Side-chain preferences of a minibinder against a Streptomyces AcrR family regulator

The target, an AcrR family transcriptional regulator from Streptomyces: MSSSVQRKRIRKDPAARRAEIVDAAAAVALTEGLECVTLRRVAEDLAVRPGLISHYFPSAEGLVAEAFGSAATGELDRLLPARPPEDAPSRHLARFLARTSGEEYDVISRLWINARHLSRYRPVLRDRVALQESAWRGRLETLVRDGVDTGEFVTDDPVAATVQILVVLDGLGAHANTATPERPAAVLRMPITTAERELGLPPGTLDRTTG

The starting minibinder, 73 residues long: MSLFPDDEDIDDPEYERLIDLGFDLGDAVPEYFRQGYSPEQIYEIIKKKLKKQGFKKKDLKKYMARLRVELGI

The two are predicted to dock like this:
Amino acid sequence: MSSSVQRKRIRKDPAARRAEIVDAAAAVALTEGLECVTLRRVAEDLAVRPGLISHYFPSAEGLVAEAFGSAATGELDRLLPARPPEDAPSRHLARFLARTSGEEYDVISRLWINARHLSRYRPVLRDRVALQESAWRGRLETLVRDGVDTGEFVTDDPVAATVQILVVLDGLGAHANTATPERPAAVLRMPITTAERELGLPPGTLDRTTG
Amino acid sequence: MSLFPDDEDIDDPEYERLIDLGFDLGDAVPEYFRQGYSPEQIYEIIKKKLKKQGFKKKDLKKYMARLRVELGI
């Protein structure tokens, strides 16, 4: 039985301890890769005995999936938050695309490449990757449909438009992470030009001047 | 309500020993997947290895139930 604070060591709240473990694992995933996320590595980074980690995660699979999910959800909320009613869909989309053109996005793209590769043979991670892909597609598709409803966007197929934008972003992220030489400006603009074309927007609508 | 270990389990020396042994087995799970084992096969492999150690049936059952949830089976 736990005693008063004055008499015995205070145990950390189980939910807070679990979150601390997931956060440490996510940090390893972002800096070194999901393959480096192990129960042992996290125990070392937190300076706790190994048994403490395995109390919360009986295998690395749960921990890796949660670390990925936590990082991916945080990225989605930062890059493409729910659209405020006062924001035009095109303005919100322009801000999203502007956020995807920097070193911070390259780090997250690296995580996605890593997770997709490992999910070929790690079914627990694969299920979490599919969930996060669905969340990203759903959030962007909602924005596209909002724009169709307001008349700002014109598309015969909101799903296809959404997927094309994400595929372009995935491709650029992959190239940015392979030490590729400087790319032509037109290539770097492909997320904008693809979205403008697929959503029936005048060229320049999604330029960074709106964000 | 926590889905994870009770304070009683943390203070139980036999369960702590099981947890420590399970730690290394848990870090081996990604390699089992890489080798092509299914979640069900991995569950049985870990269960068999832990059973050889003579843990109380209740402790092993508790630990393995948590692993089962994590593996999605």
């Amino acid at each position: 039985m736990s005693s008063s604070v004055q008499r015995k060591r205070i145990r950390k709240d189980p939910a807070a301890r679990r979150a601390e473990i997931v956060d440490a694992a996510a940090a390893v995933a972002l800096t070194e890769g999901l393959e480096c996320v192990t129960l042992r590595r996290v125990a070392e980074d937190l300076a706790v005995r190994p048994g403490l980690i395995s109390h919360y995660f009986p295998s690395a699979e749960g921990l890796v999936a949660e670390a990925f999910g936590s990082a991916a959800t945080g990225e989605l909320d930062r890059l493409l938050p729910a659209r405020p009613p006062e924001d035009a869909p095109s303005r919100h989309l322009a801000r999203f695309l502007a956020r995807t053109s920097g070193e911070e996005y390259d780090v997250i793209s690296r995580l996605w490449i890593n997770a997709r590769h490992l999910s070929r043979y790690r079914p627990v991670l694969r299920d979490r990757v599919a969930l996060q892909e669905s969340a990203w597609r759903g959030r962007l598709e909602t924005l596209v449909r909002d724009g169709v409803d307001t008349g700002e966007f014109v598309t015969d197929d909101p799903v296809a438009a959404t997927v094309q934008i994400l595929v372009v972003l995935d491709g650029l992220g992959a190239h940015a992470n392979t030490a590729t030489p400087e790319r032509p400006a037109a290539v770097l603009r492909m997320p904008i030009t693809t979205a403008e074309r697929e959503l029936g927007l005048p060229p320049g609508t999604l330029d960074r001047t709106t964000g | 309500m926590s889905l994870f270990p009770d304070d009683e389990d943390i203070d139980d020396p036999e369960y702590e020993r099981l947890i420590d042994l399970g730690f290394d087995l848990g870090d081996a799970v990604p390699e089992y997947f890489r080798q092509g084992y299914s979640p069900e096969q991995i569950y049985e492999i870990i269960k068999k290895k832990l059973k050889k150690q003579g843990f109380k049936k209740k402790d092993l059952k508790k630990y393995m139930a948590r692993l089962r949830v994590e593996l999605g089976i």

The site centers on target residues Arg49 to Gly62, where a helix carrying Ser54 and His55 leads through a loop at Pro58 and Ser59 into another helix. The binder's second helix lies across this stretch and also reaches the target's Leu39, Arg40 and Tyr121 to Pro123. Its fourth helix meets the Pro58 loop, and its N-terminal segment approaches target His55.

All structures and outcomes here are computed rather than measured, so they may be mistaken. Each round compares one substitution with the baseline, the best design up to that point.

Round 1 makes Glu70Asn in the binder's fourth helix. The glutamate rests against target Pro58, Ser59 and Gly62, hydrogen bonding to Ser59 and to the backbone of Ser59 and Gly62. The substitution is computed to be favorable and enters the baseline. Asparagine keeps those hydrogen bonds, while elsewhere binder Asp7 gains a salt bridge to target Arg17, and binder Ile10 and Glu16 settle against target His55 and Arg49, respectively. The shorter side chain may let the binder sit closer.

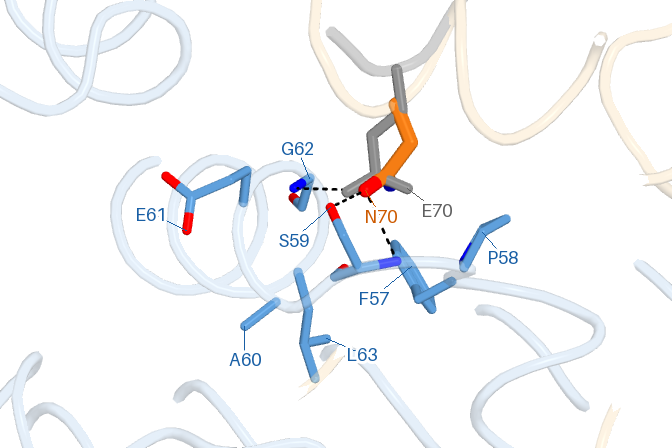
Glu70Asn, with the old side chain in gray, the new one in orange, and target residues including Pro58, Ser59 and Gly62 in blue. These views use one predicted model apiece and draw its polar contacts as dashes; the discussion ignores those that don't recur across predictions.

Round 2 tries Asn70Gln, lengthening the amide that bonds to target Ser59 and Gly62. It comes out far behind in the prediction. Glutamine touches only target Pro58, and the packing recently gained by binder Ile10 and Glu16 disappears. Glutamate is equally long and did make the hydrogen bonds, so reach and end-group chemistry probably matter together.

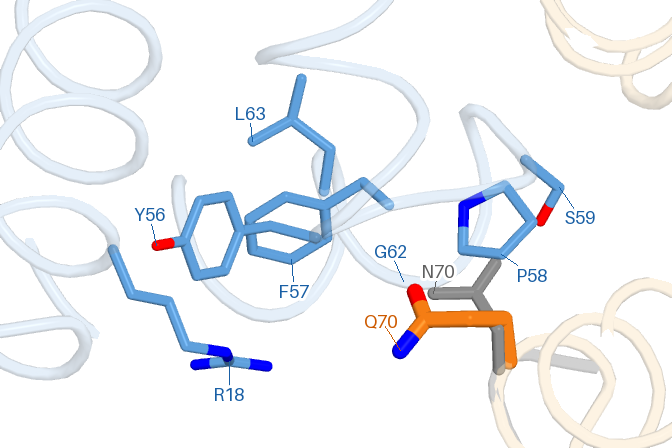
Asn70Gln beside target Pro58, Ser59 and Gly62.

In round 3, Leu71Asn replaces a fourth-helix leucine that only grazes target Ser59, Glu61 and Val124. The change is predicted to be severely damaging, and the variant has no reliable placement on the target. Such light contacts do not explain the loss, though the leucine may support the binder's own fold.

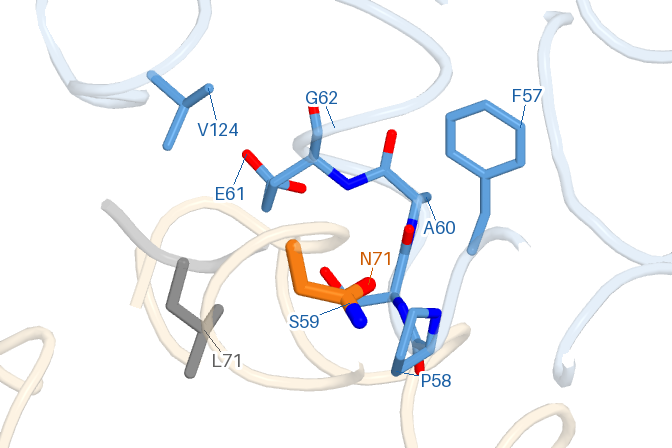
Leu71Asn overlaid on the baseline pose, near target Ser59, Glu61 and Val124.

Round 4 introduces Tyr15Arg in the second helix, where the tyrosine lies against target His55. This is predicted to destabilize the complex. Arginine finds no lasting partner, the binder shifts, and the contacts that its Asp7, Ile10 and Glu16 gained in round 1 are lost. The ring against the histidine seems to help position this end of the binder.

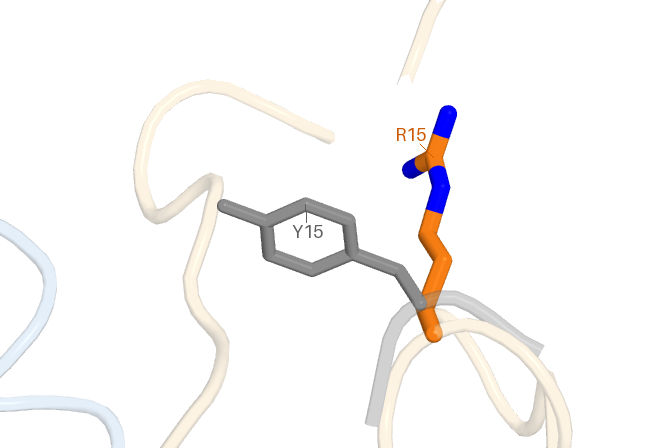
Tyr15Arg, with the baseline overlaid on the variant's pose and no target residue near enough to draw.

Round 5 tests Pro5Asp in the binder's N-terminal loop, at a proline touching target His55 and Tyr56. The substitution is predicted to be tolerated, with essentially no change, and the baseline keeps proline. Aspartate makes no persistent contact with the target, which suggests that the proline's packing contributes little.

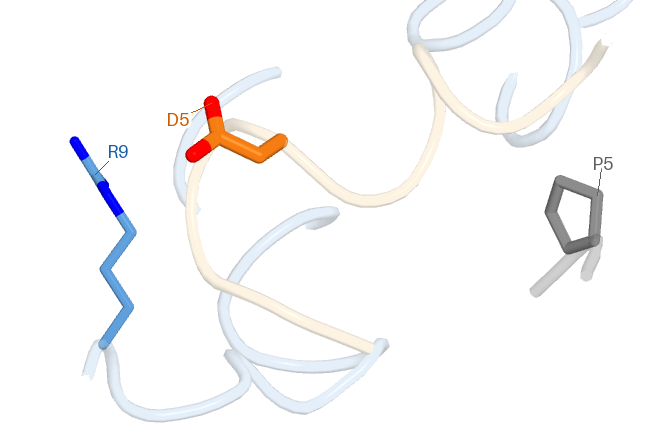
Pro5Asp near target Arg9, with the baseline overlaid on the variant's pose.

Round 6 makes Asp6Thr in the same loop, where the aspartate's backbone hydrogen bonds to target His55. The result is computed to be strongly unfavorable, and no dependable binding arrangement emerges. Threonine could in principle make the same backbone bond, so the cause may be the lost charge or the effect of a branched side chain on the loop's shape.

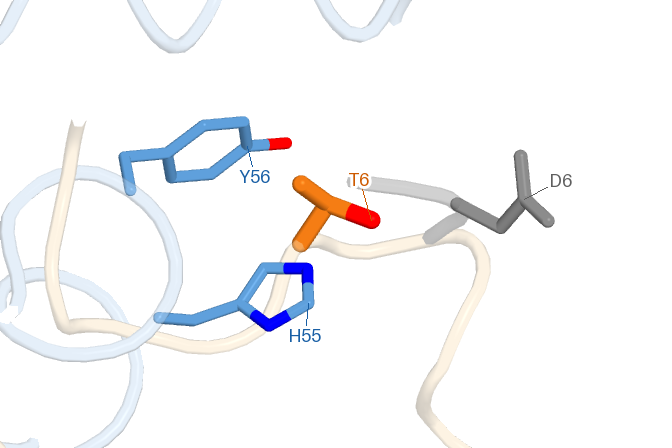
Asp6Thr overlaid on the baseline pose, beside target His55 and Tyr56.

In round 7, Ile10Leu alters a first-helix residue that leans on target His55. It is predicted to stabilize the complex and is carried forward with Asn70. Leucine retains the histidine contact and adds a backbone hydrogen bond with target Arg7. Binder Phe4 now meets target Ala15, and binder Asp7 hydrogen bonds to target His55. Moving the branch point away from the backbone may suit the helix and seat its neighbors better.

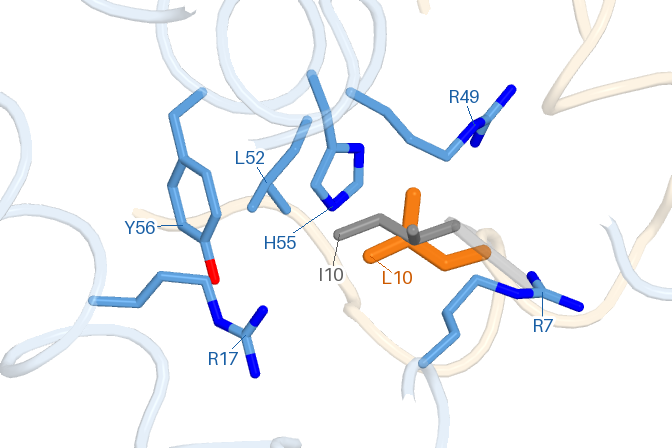
Ile10Leu among target Arg7, Leu52, His55 and Tyr56.

Round 8 tries Arg34Trp in the second helix, where arginine lies along target Tyr121. The two designs come out about level in the prediction, so arginine stays. Tryptophan touches the same tyrosine and nothing new, suggesting that either side chain offers enough surface at this edge of the site.

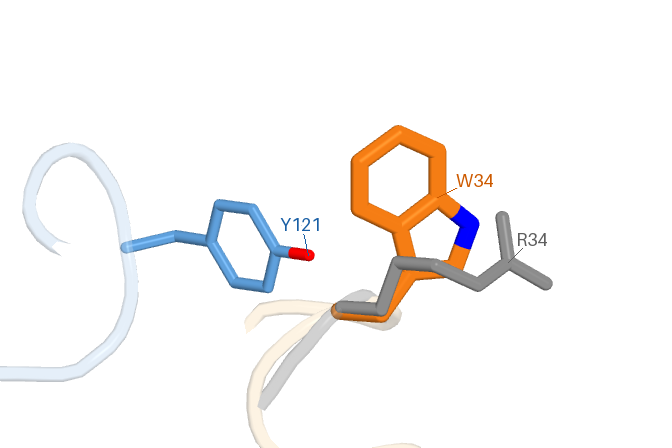
Arg34Trp next to target Tyr121.

Round 9 puts Leu10Trp at the leucine that contacts target His55 and makes a backbone bond with target Arg7. The substitution is computed to be unfavorable. Tryptophan spreads over target Arg11, Arg49, Leu52 and His55, but the Arg7 bond goes, as do the contacts of binder Phe4, Pro5 and Asp7 with target Ala15, Tyr56 and His55, respectively. The large ring probably gains its own contacts by displacing the N-terminal segment.

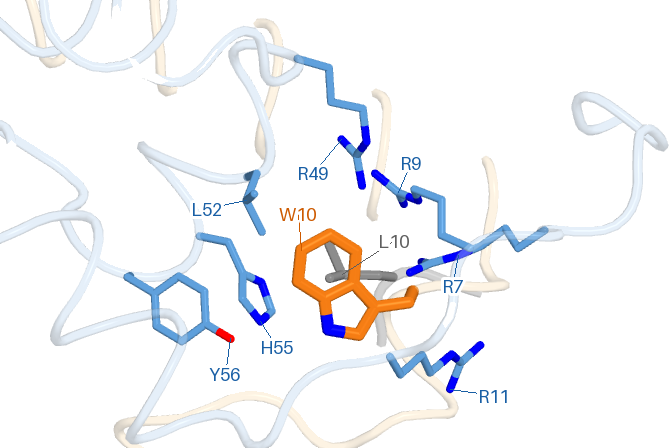
Leu10Trp among target Arg11, Arg49, Leu52 and His55.

Round 10 tests Asn70Leu, replacing the amide bonded to target Ser59 and Gly62 with a hydrocarbon of similar size. It is predicted to destabilize the complex greatly, and the binder can no longer be placed with confidence. A leucine side chain cannot hydrogen bond, so it would likely cover the polar backbone at the start of the target helix without satisfying it.

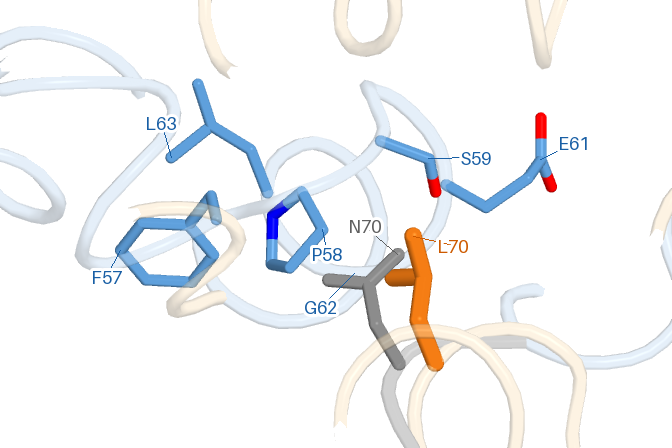
Asn70Leu overlaid on the baseline pose, with target Pro58, Ser59 and Gly62.

In round 11, Leu3Tyr changes an N-terminal loop residue that just brushes target Arg18. The variant falls far behind in the prediction. Tyrosine makes only a glancing contact with target Pro58, and binder Asp7 loses its hydrogen bonds with target Arg11, His55 and Tyr56. The cost appears to be indirect, perhaps through a rearranged loop.

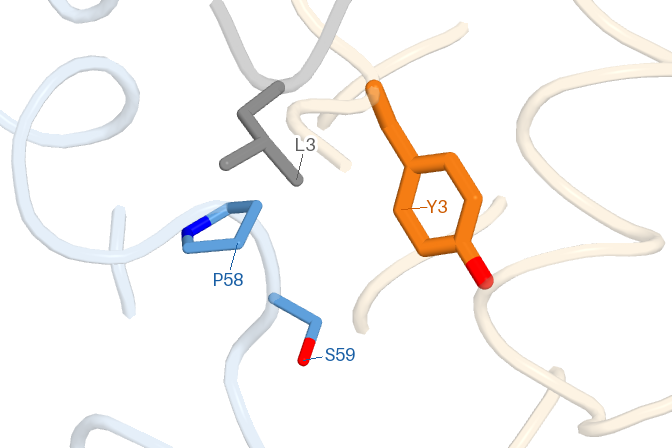
Leu3Tyr near target Pro58 and Ser59, with the baseline overlaid on the variant's pose.

Round 12 makes Pro30Glu in the second helix, where proline sits against target Ala60 and Arg122. This is predicted to be highly damaging, leaving the binder's position uncertain. Although the nearby arginine could offer a salt bridge, a long acidic side chain may fit poorly in the proline's space, or be repelled by target Glu35 and Glu61.

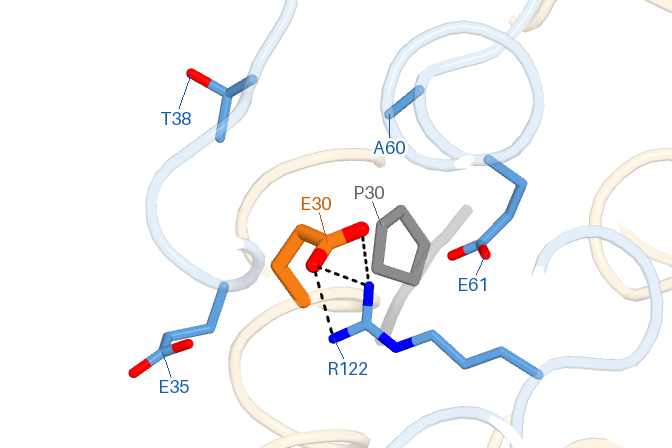
Pro30Glu with target Glu35, Ala60, Glu61 and Arg122.

Round 13 introduces Leu10Tyr at the leucine adjoining target Arg7 and His55. It comes out behind in the prediction. Tyrosine contacts target Gly51, Leu52 and His55 and hydrogen bonds to the Gly51 backbone, yet binder Phe4, Pro5 and Asp7 lose the same contacts as with tryptophan. The shared pattern suggests that an aromatic ring here is too bulky for the surrounding segment.

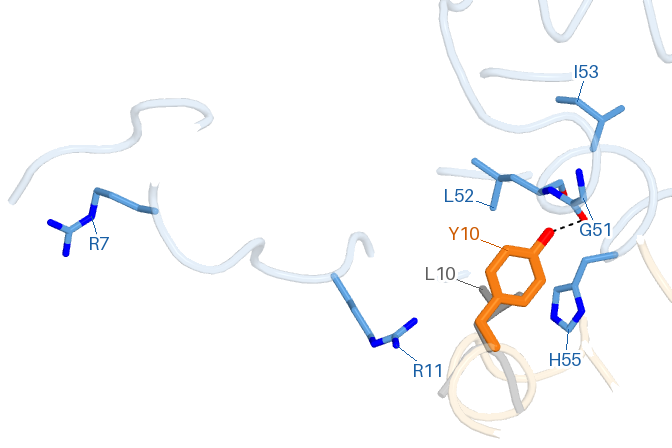
Leu10Tyr beside target Gly51, Leu52 and His55.

Round 14 tries Tyr63Arg in the fourth helix, where the tyrosine rests on target Pro58. The change is computed to be unfavorable. Arginine still touches that proline and bonds to its backbone, but binder Phe4 and Pro5 lose contact with target Ala15 and Tyr56. Aromatic rings pair well with proline, and a flexible chain may hold the binder less steadily.

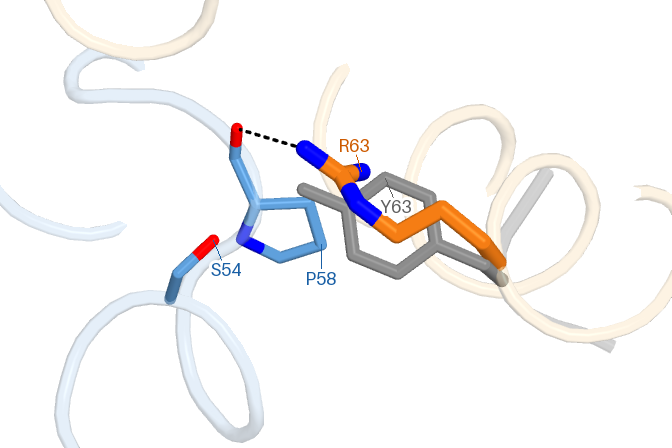
Tyr63Arg with target Ser54 and Pro58.

In round 15, Tyr15Gln replaces a tyrosine that now both packs against and hydrogen bonds to target His55. It is predicted to be very damaging. Glutamine holds no consistent contact, and the binder moves, separating its Phe4 from target Ala15 and Arg18 and its Pro5 from target Tyr56. As with arginine, a flexible polar chain seems unable to stand in for the ring.

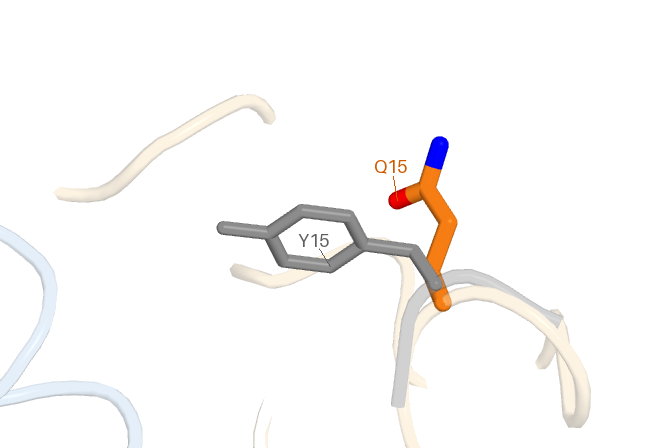
Tyr15Gln, with the baseline overlaid on the variant's pose and no target residue within drawing range.

Round 16 makes Phe23Ala in the middle of the second helix, where phenylalanine touches target Leu39, Arg40, Ala43, Pro50 and Ser54. The substitution is predicted to be advantageous and joins the baseline. Alanine touches only target Pro50. Elsewhere, binder Leu10 gains contact with target Leu52, and binder Asp7 loses a backbone bond with target Arg11. The contacts alone do not explain the gain, but the ring may have crowded the interface.

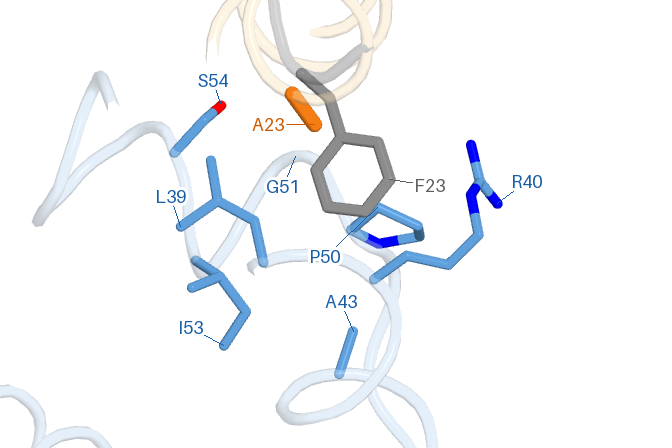
Phe23Ala among target Leu39, Arg40, Ala43, Pro50 and Ser54.

The best design overall is Ile10Leu/Phe23Ala/Glu70Asn, which comes out far ahead of the start in the prediction and has a confidently modelled interface. Its sequence is: MSLFPDDEDLDDPEYERLIDLGADLGDAVPEYFRQGYSPEQIYEIIKKKLKKQGFKKKDLKKYMARLRVNLGI

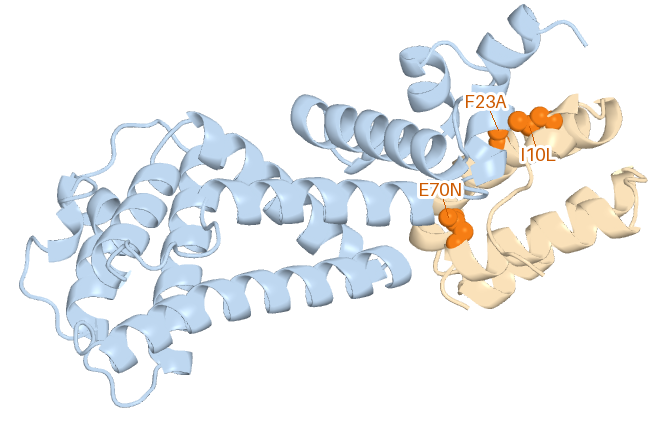
The whole final complex, with the target in pale blue, the binder in pale orange and the Ile10Leu/Phe23Ala/Glu70Asn side chains as orange spheres.

The predictions favor a binder that engages both the target's His55 region and its Pro58 loop. Around His55, they prefer tyrosine at binder position 15 and a medium-sized aliphatic side chain, leucine, at 10, leaving binder Asp7 able to hydrogen bond to target His55 and Tyr56. At the loop, they prefer tyrosine at binder position 63 against target Pro58, and the short amide of asparagine at 70 to bond with target Ser59 and Gly62.

Along the binder's second helix, the predictions favor compact residues, alanine at 23 and proline at 30. Binder Asp20 and Asp24 form salt bridges with target Arg49 and Arg40, and binder Asp27 bonds to the backbone of target Leu39 and Arg40, although no round tests these acids. Binder positions 5 and 34 each tolerate the one alternative tried.

The predictions argue against aromatic bulk at binder positions 10 and 23, flexible polar chains at 15 and 63, glutamate at 30, and glutamine or leucine at 70. They also favor keeping binder Leu3, Asp6 and Leu71, despite their sparse contacts. Against this target, a side chain that touches more is not necessarily expected to bind better, and its effect on the rest of the interface can matter as much as its own contacts.